# Reading the interface between a minibinder and a Sphingomonas response regulator

The target is a response regulator from Sphingomonas, or possibly one domain of it: METKPQLLIVDDEPLILMTLVDAFEEAGFSILASSSGANAITHLATRNFAMVVTDIRLGAGPSGWDVARMARQCNPGVVVIYMTGDSGADWVSEGVRSSVIVQKPFALTRMLTVVANLLYTVVPPQHSILTCF

The starting design is a minibinder of 68 residues: SPPTAEELLEIFEEQKEAFLKRYRRISRSGALSEEEKERRRAANVEAFEAYEAKLLKILEAQLRREAQ

Predicted starting complex, target first:
């Protein structure tokens, strides 16, 4: 019970945080929310997460880069999605391996699709037996 | 790639629907006092108004690009 995977959502913009939490809970995910990098890192130290969705810029304190690195130290298999309000140019050098970046503003349906694809890494071929030879 | 003006309007409508849904959920809560409901509704409105202002600037910029 205490080992059930959760999603951590980190964003210091109140509407984005509230909206993502509501959307993911409605979709059936177990969510823990944080409005700061420091709080997020505290949660990472005490809980296991299957996925971390984090804004890169979190004001004072640890950034989304720091949050993601801590998450990978705690769980090397954790799925990481970054959210950015700019071009995301620093993601190539600063982003953890096998992470995804999503530019703001984004549709909630797009974010839910990205999350679903990453959590279910084996995507079955279309029913037309599309094979990845 | 940046969203089109049409996509930005769709994103705005989606966020507006989410805002209204949350506003109604707060109002209908059996667990919150009336004082707590008012405080949470006010915070929800403030967050939405800040987002609306930000998105309007992005939309205006995108509309200018598409007019060129």
């Amino acid at each position: 019970m205490e080992t059930k995977p959760q999603l951590l959502i980190v964003d210091d913009e109140p509407l984005i945080l509230m909206t993502l939490v509501d959307a993911f809970e409605e979709a059936g995910f177990s969510i823990l929310a944080s409005s700061s990098g420091a709080n997020a890192i505290t949660h990472l130290a005490t809980r296991n997460f299957a996925m971390v969705v984090t804004d890169i810029r979190l004001g004072a304190g640890p950034s989304g880069w720091d949050v993601a690195r801590m998450a990978r130290q705690c769980n090397p298999g954790v799925v990481v999605i970054y959210m950015t309000g700019d071009s995301g140019a620093d993601w190539v050098s600063e982003g953890v391996r096998s992470s995804v970046i999503v530019q703001k503003p984004f549709a909630l349906t797009r974010m839910l699709t990205v999350v679903a694809n990453l959590l279910y890494t084996v995507v079955p071929p279309q029913h037309s037996i599309l094979t990845c030879f | 790639s940046p969203p089109t003006a049409e996509e930005l309007l769709e994103i705005f409508e989606e966020q507006k629907e989410a805002f209204l849904k949350r506003y109604r959920r707060i109002s209908r809560s059996g667990a919150l006092s009336e004082e707590e409901k008012e405080r949470r509704r006010a915070a929800n409105v403030e967050a939405f108004e800040a987002y609306e202002a930000k998105l309007l600037k992005i939309l205006e910029a995108q509309l200018r690009r598409e007019a060129q």

Two binder helices meet the target. The first reaches from the target's Pro105–Leu108 stretch to a target helix bearing Met18, Thr19, Asp22 and Glu26. The second covers target residues Glu13 to Ile16 and also touches the target's Pro105.

All structures and outcomes here are computational predictions, not measurements. Each mutant carries one substitution in the binder and is compared with the incumbent, the best design so far.

## Around the target's Pro105 loop

Suppose someone claims that Ile58→Trp improves on the starting design. Should we agree? No, predicted binding is about equal. The binder's Ile58, on helix 2, only grazes target Pro105, and the tryptophan mutant cannot be placed with confidence. Isoleucine stays.

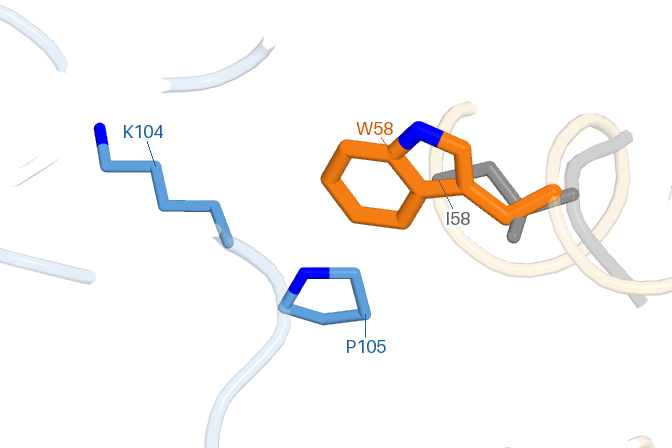
Ile58→Trp beside target Lys104 and Pro105, with the old side chain in gray, the new one in orange and target residues in blue. Here and below, any dashes link polar atoms that lie close in one sampled model; only those that persist from model to model count as bonds in the text.

Would Ser1→Asn hurt the binder's grip? No, binding is expected to hold steady. Serine, in the binder's N-terminal loop, just brushes target Gln103, and asparagine finds no lasting partner. Little is lost or gained, and the incumbent stands.

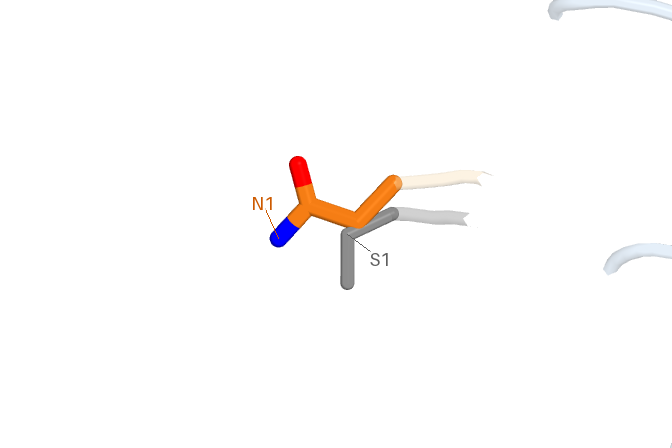
Ser1→Asn, with no target residue near enough to be drawn.

Is the Leu55→His mutant a stronger binder or a weaker one? It is predicted to be stronger, and it becomes the incumbent. At this helix 2 position, both leucine and the flatter, more polar histidine rest against target Pro105, so that contact alone does not explain the gain.

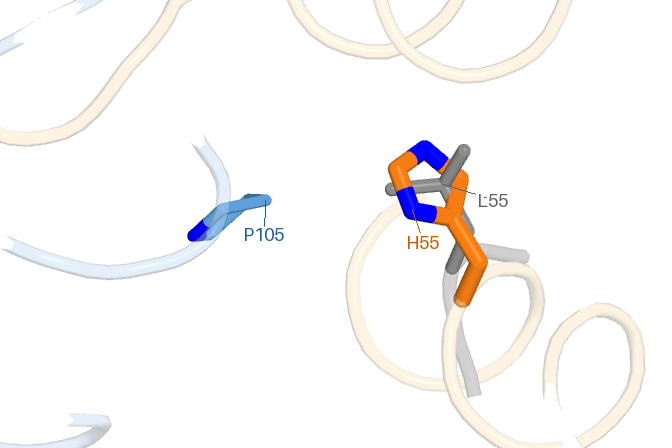
Leu55→His next to target Pro105.

## Helix 2 and the target's Glu13 to Ile16

Would Tyr51→His raise or lower binding relative to the incumbent? Lower it, according to the prediction. The binder's Tyr51 lies across target Leu15 and Ile16, whereas the mutant has no reliable bound arrangement. Histidine is probably too small and polar to cover these hydrophobic side chains.

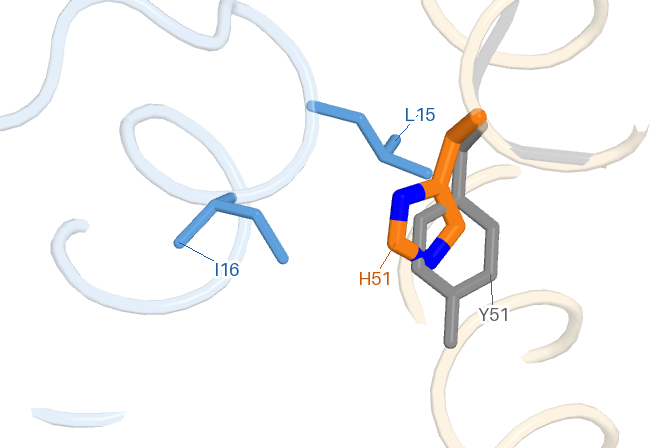
Tyr51→His with target Leu15 and Ile16.

Should Lys54→Ala be avoided? Yes, predicted binding drops. The binder's Lys54 forms a salt bridge with target Glu13. Alanine has neither the reach nor the charge to do so, which may be why the mutant's placement becomes uncertain.

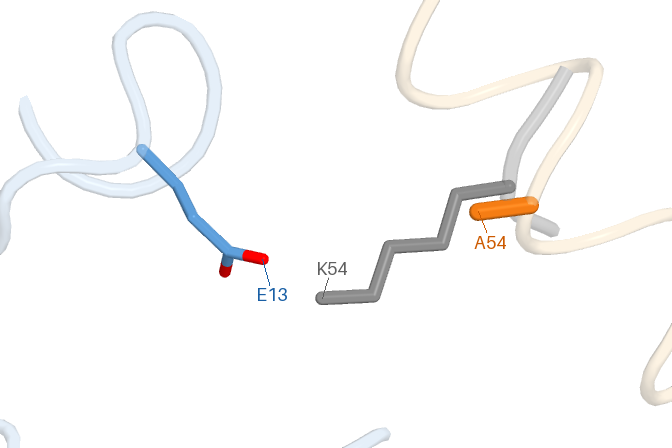
Lys54→Ala opposite target Glu13.

What about the claim that Lys54→Gln beats the incumbent? The prediction disagrees: binding is far worse, again without a dependable pose. Both replacements remove the positive charge, suggesting that target Glu13 needs a charged partner. The contacts do not reveal why glutamine fares worse than alanine.

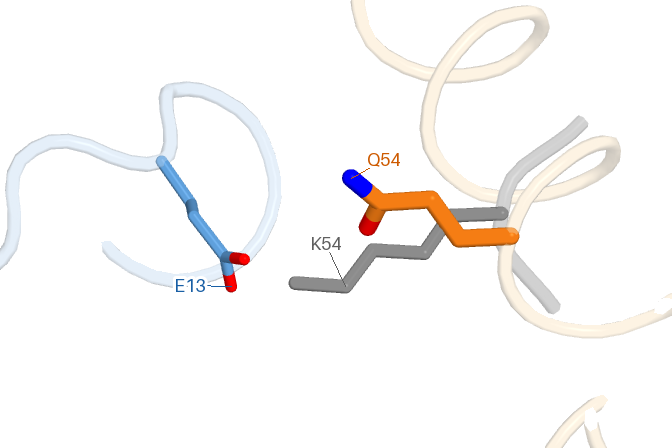
Lys54→Gln opposite target Glu13.

## Along the target's Pro14 to Asp22 helix

Would Arg25→Leu loosen the binder's hold? Yes, modelled binding weakens greatly. Arg25, on binder helix 1, makes a salt bridge to target Asp22, and the mutant finds no convincing fit. A hydrocarbon side chain presumably offers that carboxylate nothing in exchange for the lost charge.

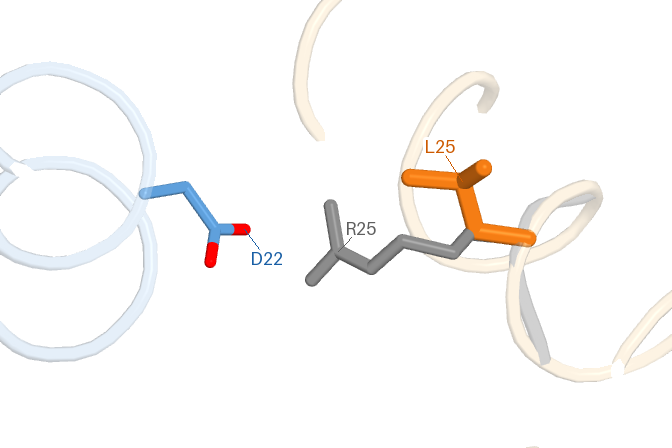
Arg25→Leu near target Asp22, with the mutant laid onto the incumbent's pose.

Which better describes Arg22→Asn, stronger or weaker? Much weaker, by prediction. The binder's Arg22, also on helix 1, lies against target Met18, hydrogen-bonds to its backbone and forms a salt bridge with target Asp22. Short, neutral asparagine is unlikely to do all this, and the mutant's pose is uncertain.

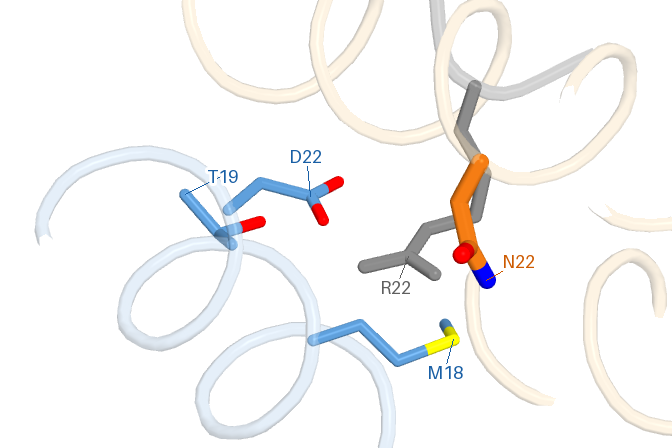
Arg22→Asn with target Met18, Thr19 and Asp22.

Should we expect Ala18→Phe to raise or lower binding? It is computed to lower it sharply. Alanine, on binder helix 1, only skims target Thr19, and with phenylalanine no well-defined complex emerges. A light contact need not mean spare room: the ring probably crowds the target helix.

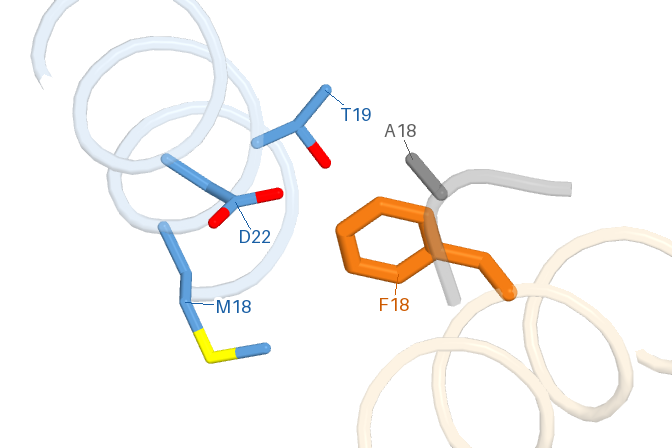
Ala18→Phe facing target Met18, Thr19 and Asp22.

Is Asn44→His one to avoid? Not necessarily, since it is predicted to be neutral. Asparagine, on binder helix 2, scarcely reaches target Met18, while histidine settles against it. The closer contact brings no clear benefit, so asparagine stays.

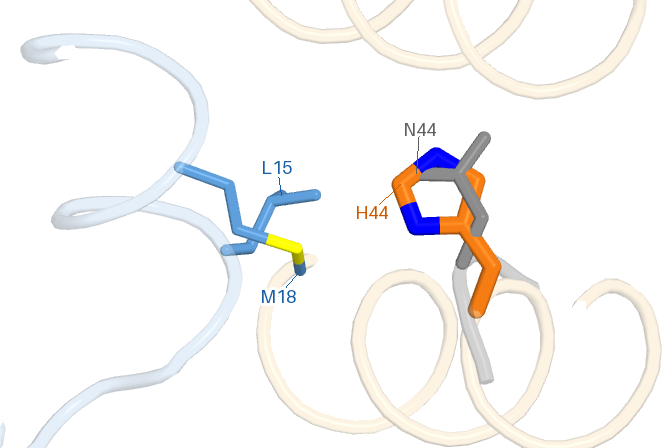
Asn44→His near target Leu15 and Met18.

Would you agree that Arg22→Lys makes a better binder? It is predicted to make a far worse one, with no trustworthy pose. Lysine keeps the positive charge, so charge alone seems insufficient. Arginine's flat guanidinium group, with its several hydrogen-bond donors, may be what lets it engage target Asp22 and the backbone of target Met18 together.

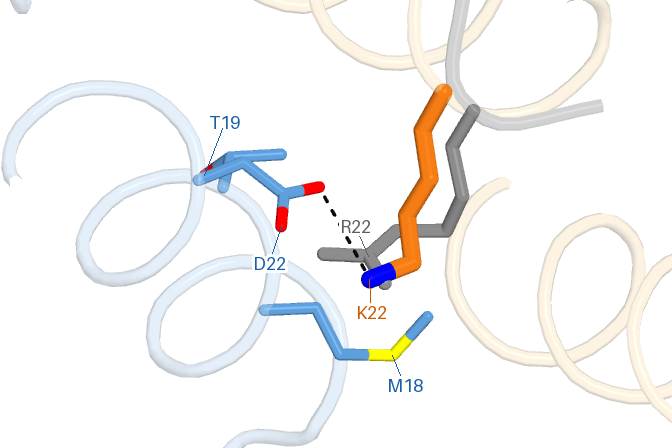
Arg22→Lys with target Met18, Thr19 and Asp22.

Would Ala47→Val harm the grip? Yes, predicted binding falls steeply. Alanine, on binder helix 2, nestles against target Pro14 and Leu15, but the valine mutant cannot be positioned reliably. Its branched side chain is probably too bulky for so close an approach.

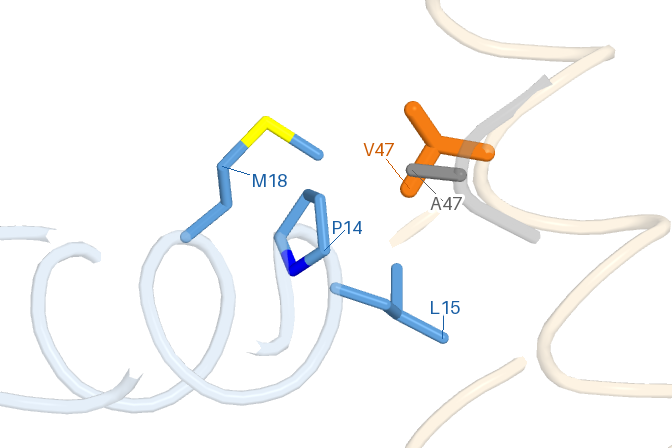
Ala47→Val beside target Pro14, Leu15 and Met18.

## The Pro105 loop and the binder's periphery

Does Leu8→Val give a stronger binder or a weaker one? A weaker one, as modelled. Leucine, on binder helix 1, makes only glancing contact with target Pro105, yet the mutant's placement is doubtful. Valine's shorter reach or its poorer fit to a helical backbone could be responsible.

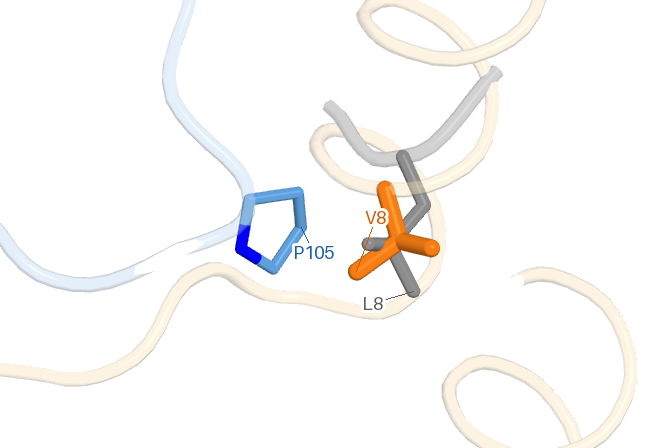
Leu8→Val near target Pro105.

Would His55→Phe move binding up or down? Neither, the prediction suggests, and histidine stays. Phenylalanine does not maintain histidine's contact with target Pro105, and the binder's Phe48 also loses its packing against target Leu15. Why these losses cost so little is not evident from the contacts.

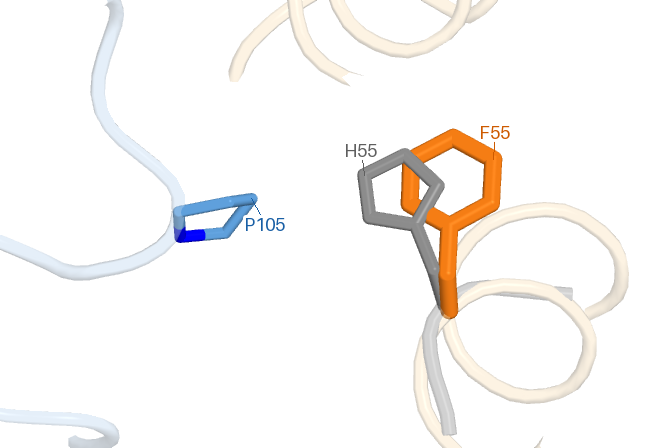
His55→Phe next to target Pro105.

Should we steer clear of Lys16→Glu? Yes, computed binding drops a long way, and the pose becomes uncertain. Lys16, on binder helix 1, has no stable target contact, so no lost interaction accounts for this. Reversing its charge might disturb the binder itself or disfavor approach to an acidic site.

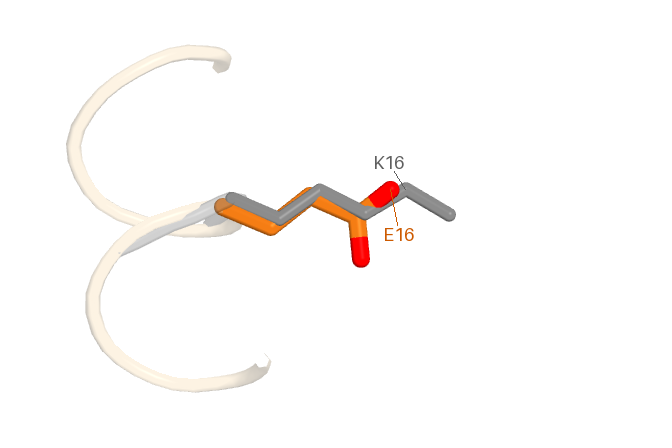
Lys16→Glu laid onto the incumbent's pose, with no target residue near enough to be drawn.

Is it fair to call Ile11→Met an improvement? No, it is predicted to bind far worse. Isoleucine, on binder helix 1, sits against target Pro105 and Phe106, while the mutant has no secure placement. Both side chains are hydrophobic, so the difference may lie in isoleucine's compact, branched shape.

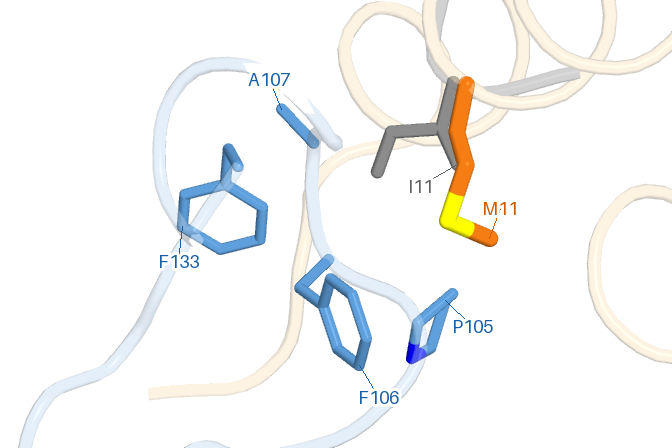
Ile11→Met laid onto the incumbent's pose, with target Pro105, Phe106, Ala107 and Phe133.

Would Ser1→Trp weaken the hold on the target? No, it greatly improves predicted binding, and Trp1 joins His55 in the incumbent. Serine has no persistent contact at this stage, whereas tryptophan leans on target Gln103, plausibly because its broad ring reaches a surface that serine and asparagine cannot cover. Elsewhere, binder Gln15 gains packing against target Leu108, and binder Ala18 against target Thr19.

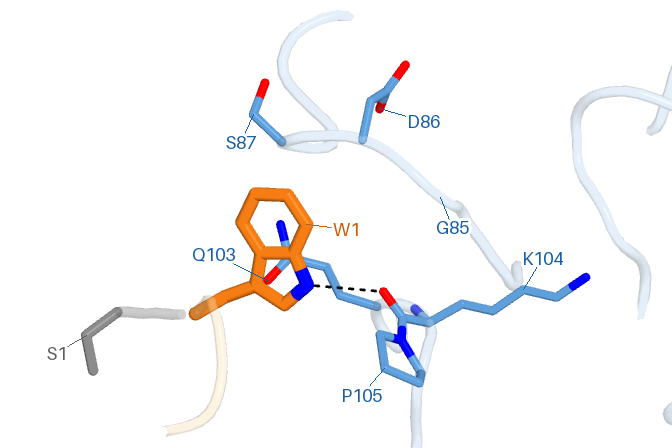
Ser1→Trp with target Gly85 to Ser87 and Gln103 to Pro105.

## The middle of helix 1

Is Gln15→Trp better described as stronger or weaker than the incumbent? Far stronger in the prediction, and it is carried forward. Glutamine hydrogen-bonds to target Thr19 and touches both it and target Leu108. Tryptophan keeps that packing, extends it to target Ile16, Leu20 and Phe106, and hydrogen-bonds to the Phe106 backbone instead. The indole appears to fill a largely hydrophobic pocket while satisfying its own NH group, outweighing the loss of binder Ala18's contact with target Thr19.

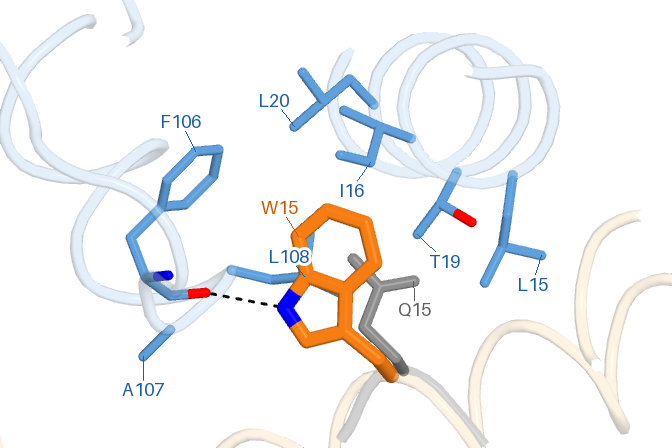
Gln15→Trp among target residues including Ile16, Thr19, Leu20, Phe106 and Leu108.

Would Arg22→Tyr raise or lower binding? It is expected to lower it greatly. Tyrosine lies against target Met18 and Asp22, but arginine's salt bridge and backbone hydrogen bond are gone. Binder Ala47 also loses target Pro14, while binder Trp1, Pro3 and Ile11 pick up target Phe133. That added packing apparently cannot replace arginine's polar interactions.

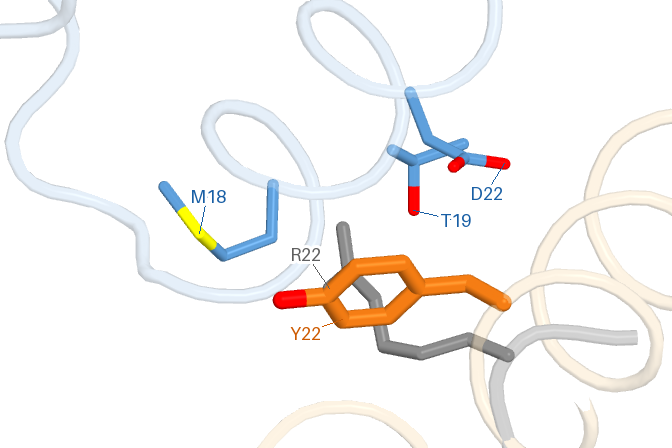
Arg22→Tyr with target Met18, Thr19 and Asp22.

## The whole interface

The best design carries Ser1→Trp/Gln15→Trp/Leu55→His, has a confidently modelled interface and is predicted to bind far better than the start: WPPTAEELLEIFEEWKEAFLKRYRRISRSGALSEEEKERRRAANVEAFEAYEAKHLKILEAQLRREAQ

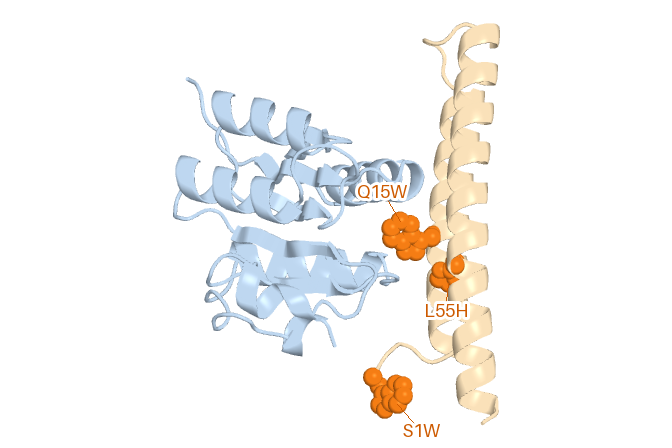
The final complex, with the target in pale blue, the binder in pale orange and the side chains from Ser1→Trp/Gln15→Trp/Leu55→His as orange spheres.

What, then, does this target want? The predictions favor a large aromatic anchor at binder position 15, where tryptophan joins the target's Ile16–Leu20 surface to its Phe106 and Leu108. They also favor tryptophan at binder position 1, and binder Leu8, Ile11 and His55 around target Pro105, although phenylalanine does about as well at 55. Binder Tyr51 supplies cover for target Leu15 and Ile16.

The target's acidic residues appear to need matched partners: arginines at binder positions 22 and 25 for target Asp22, and lysine at 54 for target Glu13. Binder Lys21 pairs with target Glu26, and binder Glu14 hydrogen-bonds to the backbone of target Leu108 and Thr109, though no mutant tests either.

On the binder, the predictions argue against enlarging Ala18 or Ala47, shrinking Leu8 or Tyr51, removing the charge of Arg25 or Lys54, and reversing that of Lys16. They disfavor even the seemingly conservative Ile11→Met and Arg22→Lys, which suggests that this target asks for particular shapes as well as the matching charge or hydrophobicity.